# Side-chain swaps in a minibinder against Cas1

A tyrosine near the N-terminus of the target lay against the first helix of a 71-residue minibinder, among aliphatic and acidic neighbors. That target was the CRISPR-associated protein Cas1 from Streptococcus, or possibly one domain of it. Every structure and binding outcome described here was predicted by computation, and none was measured.

Target sequence: MGIEGRIAKSYFYYLNLLVEEDFQFYSRNRRPSLDRFNALLNFGYSMLYSCFIGLIRKNGLSAGFGVTHQPHTHHAVLASDLMEEWRPVIVDDTVMSLIKHGDIRGEHFEKTGDEMHLTSEGIEVFSRAMRERILEIHHYVELDKNRYTFLYMADQQIKSLIRCFKSRNADDYISSYTGE

Starting binder: MSREMKALVRFLLYQVKRSSSSDEDLKAEAKEVVRKIQRAFDDADSDESIEEIERLLKEFKRLMRELEESQ

The binder's first helix ran from target Y11 across P88 and V89 to D93 and the loop around Y140. Its third helix lay along target Y13, Y14, L17 and L18. Each design made one swap in the incumbent, the best binder so far, and was compared with it.

## Design 1: R18K

Binder R18, in the first helix, formed salt bridges with target D93 and E136 but also pressed against the positively charged R133. With lysine there, predicted binding was stronger, and R18K was carried forward. K18 gave up E136, kept the D93 bridge and hydrogen-bonded to target S97. Its smaller charged group may have fitted more comfortably beside R133.

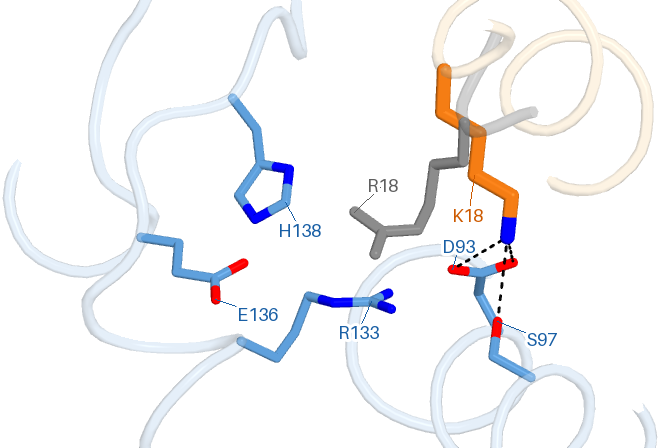
R18K with target D93, S97, R133 and E136, showing the old side chain in gray, the new one in orange and target residues in blue. Here and below, any dashes link polar atoms that lie close in one sampled model; only those that persist from model to model count as bonds in the text.

## Design 2: E54Y

In the binder's third helix, E54 hydrogen-bonded to target Y13 and rested against both Y13 and L17. The tyrosine variant ranked lower and was dropped. Y54 touched only L17, so the larger ring brought no new partner.

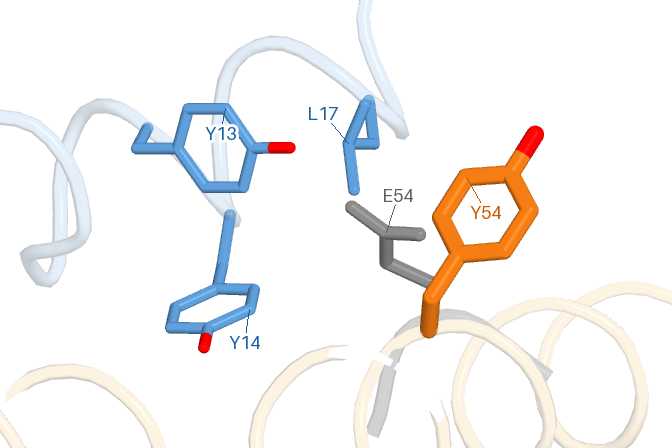
E54Y near target Y13, Y14 and L17.

## Design 3: E54V

Valine next replaced the same glutamate beside target Y13 and L17. Predicted binding was about the same, and the incumbent stayed. V54 also kept only L17. Losing Y13 therefore could not by itself explain the tyrosine result, which perhaps reflected the ring's bulk.

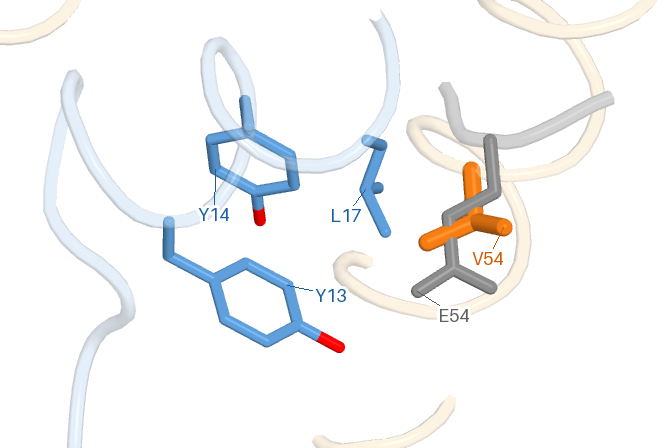
E54V near target Y13, Y14 and L17.

## Design 4: K6R

Binder K6, in the first helix, had no lasting contact with the target. Arginine was predicted to be harmless, but without a gain it was not kept. It preserved the charge and likewise found no steady partner.

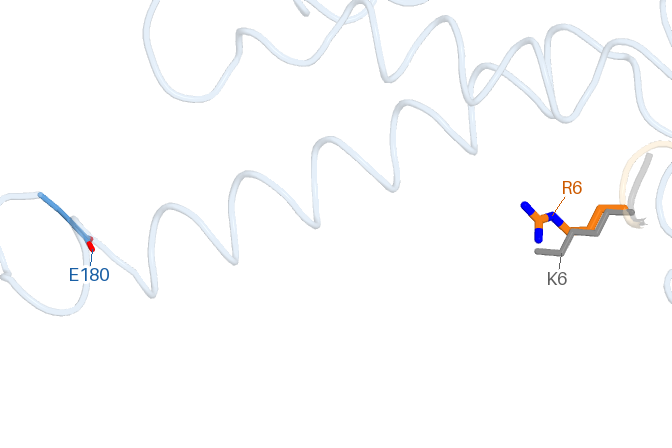
K6R with target E180.

## Design 5: A7S

Binder A7 lay against the ring of target Y11. The serine variant ranked level with the incumbent, which remained. S7 made the same contact, suggesting room for a hydroxyl but no reward for it.

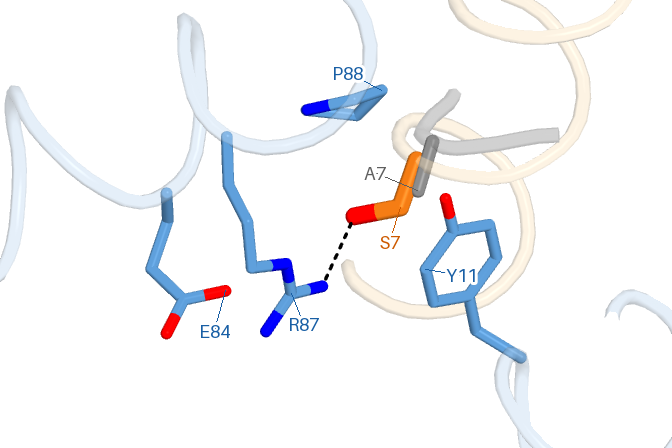
A7S with target Y11, E84, R87 and P88.

## Design 6: R10Y

In the incumbent, binder R10 leaned on target P88 and Y177. Tyrosine left predicted binding essentially unchanged and was not adopted. Y10 touched target P88 and V89 and hydrogen-bonded to the backbone of Y140, apparently an even trade.

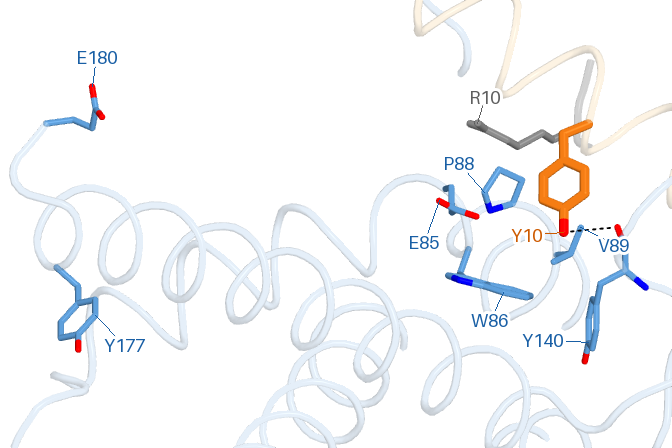
R10Y among target P88, V89, Y140 and Y177.

## Design 7: K17R

Binder K17 reached from the first helix to a target loop, touching H139, hydrogen-bonding to the Y140 backbone and pairing with E142. Arginine ranked about equally, so lysine stayed. R17 retained only E142, hinting that the charge pair mattered more than the other contacts.

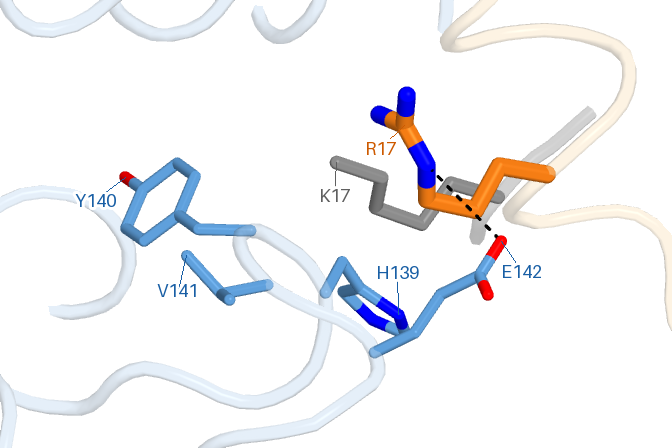
K17R beside target H139, Y140 and E142.

## Design 8: Y14F

Binder Y14, in the first helix, sat against target V89, D93 and Y140 and hydrogen-bonded to H138. The phenylalanine variant was predicted to bind more tightly and became the incumbent. F14 kept those neighbors and packed against H138 in place of the hydrogen bond. Burying a hydroxyl costs its interactions with water, and that bond may not have repaid the cost.

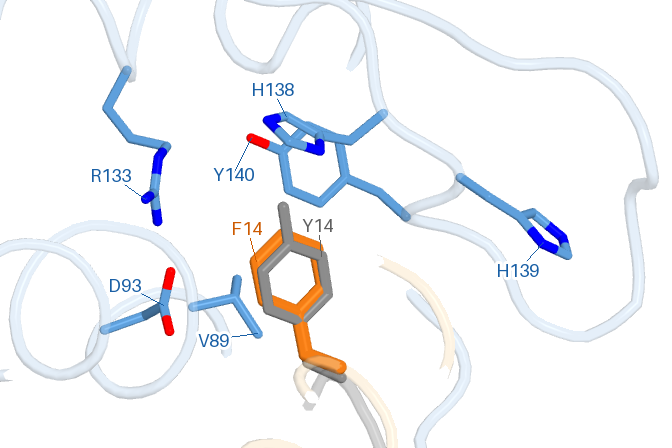
Y14F among target V89, D93, H138 and Y140.

## Design 9: K17R

Arginine was tried again in the new incumbent, where binder K17 made only the salt bridge to target E142. The swap was predicted to be neutral and was set aside. R17 kept the bridge, touched target H139 and hydrogen-bonded to the H139 and Y140 backbone. Extra contacts alone did not lift the ranking.

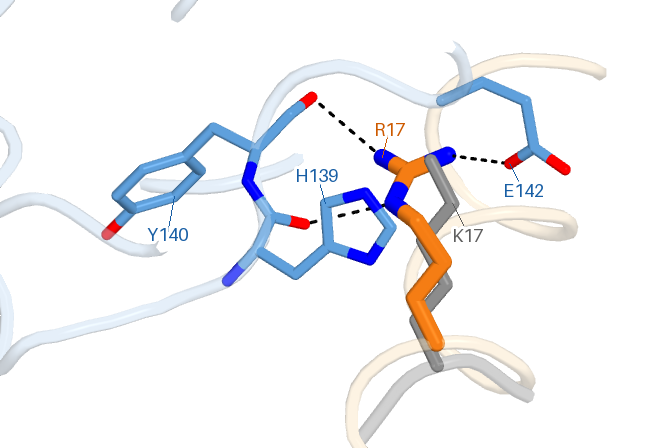
K17R beside target H139, Y140 and E142.

## Design 10: F14D

Aspartate replaced binder F14, the ring nestled among target V89, D93, H138 and Y140. This swap was predicted to be harmful and was discarded. D14 made no steady contact, and the binder shifted. A short, negative side chain probably could neither fill the space nor sit comfortably near target D93.

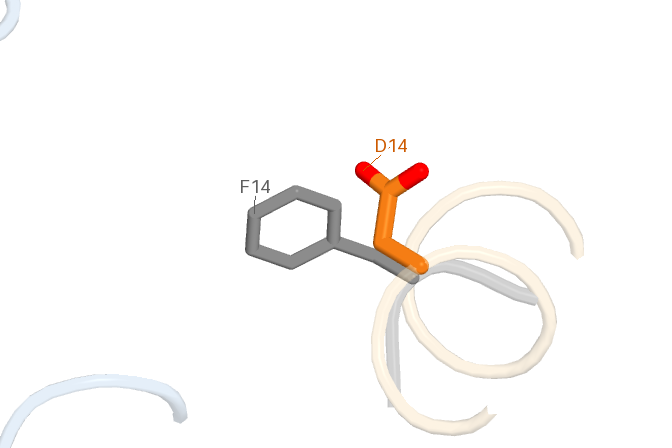
F14D, with the old binder laid onto the new pose and no target residue close enough to draw.

## Design 11: Q15N

Binder Q15, in the first helix, hydrogen-bonded to target D93. Shortening it to asparagine made no real difference to predicted binding, and the incumbent stood. The pose shifted but the bond survived, so either amide seemed adequate.

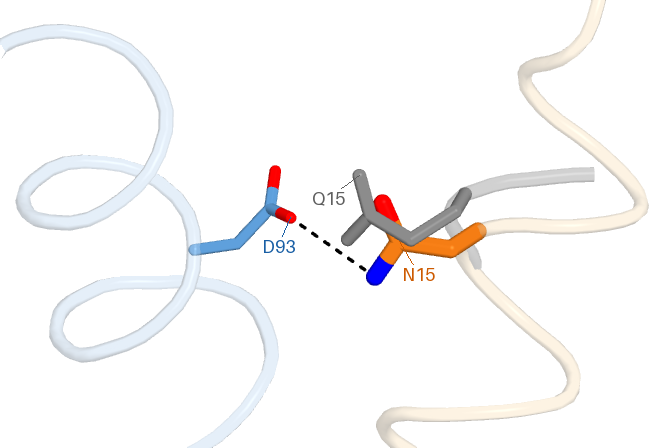
Q15N with target D93.

## Design 12: E68D

Near the end of the third helix, binder E68 formed a salt bridge with target K100. Aspartate was predicted to be harmless and was not carried forward. D68 made the same bridge, suggesting that its shorter reach was sufficient.

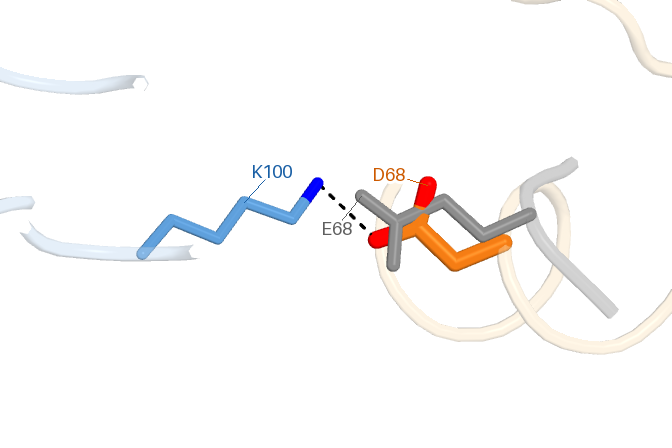
E68D with target K100.

## Design 13: A44P

Binder A44, in the loop before the third helix, only grazed target K9. The proline variant ranked about the same, and alanine was retained. P44 had no stable contact, but in this pose there was little to lose.

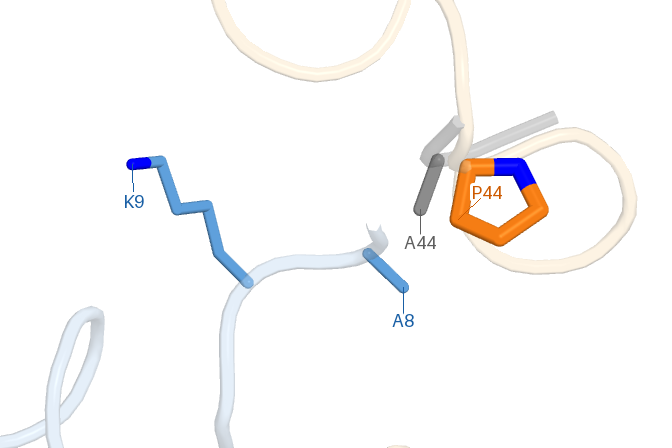
A44P near target A8 and K9.

## Design 14: F11L

Binder F11, in the first helix, spanned target L15, L18, P88, D92, D93 and M96. With leucine, predicted binding was little changed, and the incumbent stayed. L11 kept only P88 and D93. New contacts from binder M5 to target S10 and Y14 may have compensated.

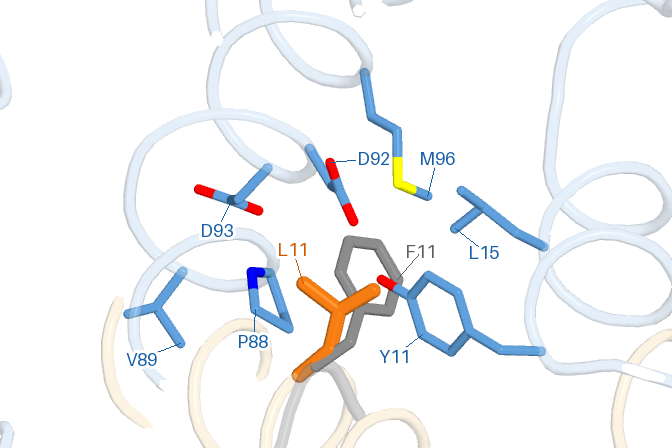
F11L among target L15, P88, D92, D93 and M96.

## Design 15: L12F

Binder L12, in the first helix, just brushed target L18. Phenylalanine was predicted to be helpful, and this design became the incumbent. F12 lay against target Y11 and Y14, and the binder moved, with its S2 hydrogen-bonding to target E4 and its R3 to the backbone of target D81. Aromatic packing plausibly drove the gain, although it could not be separated from the change of pose.

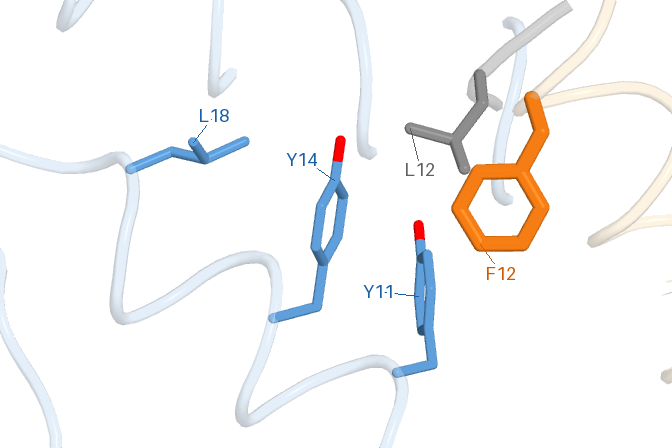
L12F with target Y11, Y14 and L18.

## Design 16: A44G

In the shifted pose, binder A44 rested on target I3. The glycine variant was predicted to bind far more weakly and was rejected. The I3 contact vanished, the pose moved again, and binder S2 and R3 lost their new hydrogen bonds. Proline had been tolerated here, but in the earlier pose. Glycine may have both removed a newly useful methyl group and loosened the loop.

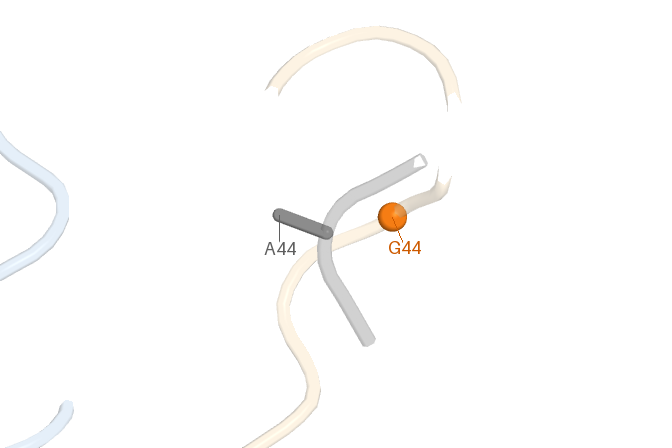
A44G, with the old binder laid onto the new pose and no target residue close enough to draw.

## Design 17: F60M

Binder F60, in the third helix, lay against target Y14. With methionine, predicted binding was much weaker, so the incumbent remained. M60 made no steady target contact, and the hydrogen bonds from binder S2 and R3 were lost here too. A flexible chain was probably a poor substitute for a flat ring against the tyrosine.

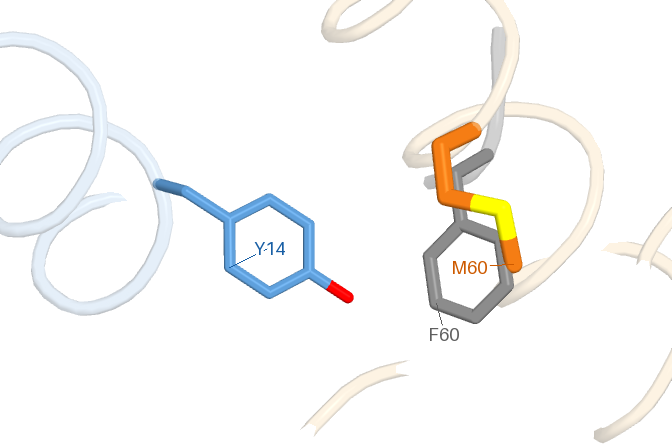
F60M near target Y14.

## The resulting binder

The best binder overall was design 15, carrying R18K, Y14F and L12F. It ranked far higher than the starting binder, and its interface was predicted with confidence.

Final binder: MSREMKALVRFFLFQVKKSSSSDEDLKAEAKEVVRKIQRAFDDADSDESIEEIERLLKEFKRLMRELEESQ

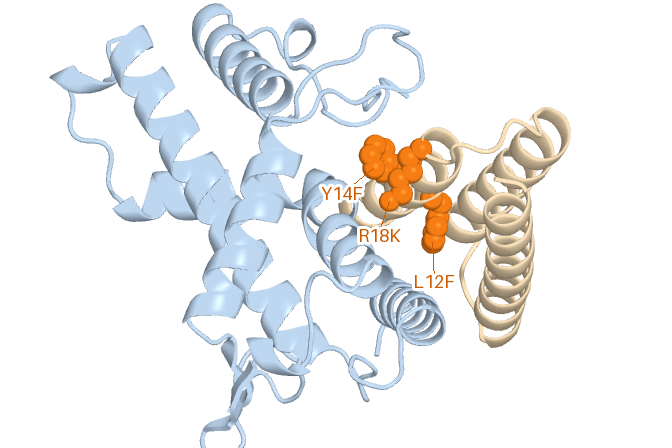
The final complex, with the target in pale blue, the binder in pale orange and side chains that differ from the start as orange spheres.

## What the predictions favored

The predictions favored aromatic rings on two target patches. Phenylalanine at binder position 12 met target Y11 and Y14, while binder F60 also lay against that Y14. Phenylalanine at binder position 14 suited the patch formed by target V89, D93, H138 and Y140 better than tyrosine did. Binder F11 lay between these patches, although leucine was tolerated there in the earlier pose.

Around the rings, the favored binder placed lysine at position 18 and an amide at 15 against target D93, a positive side chain at 17 against E142, and an acid at 68 against K100. Positions 15, 17 and 68 each accepted a close chemical relative. In the final pose, binder A44 supplied a small nonpolar contact with target I3.

The predictions argued against aspartate at binder position 14, tyrosine at 54 and, most strongly, glycine at 44 or methionine at 60 in the final pose.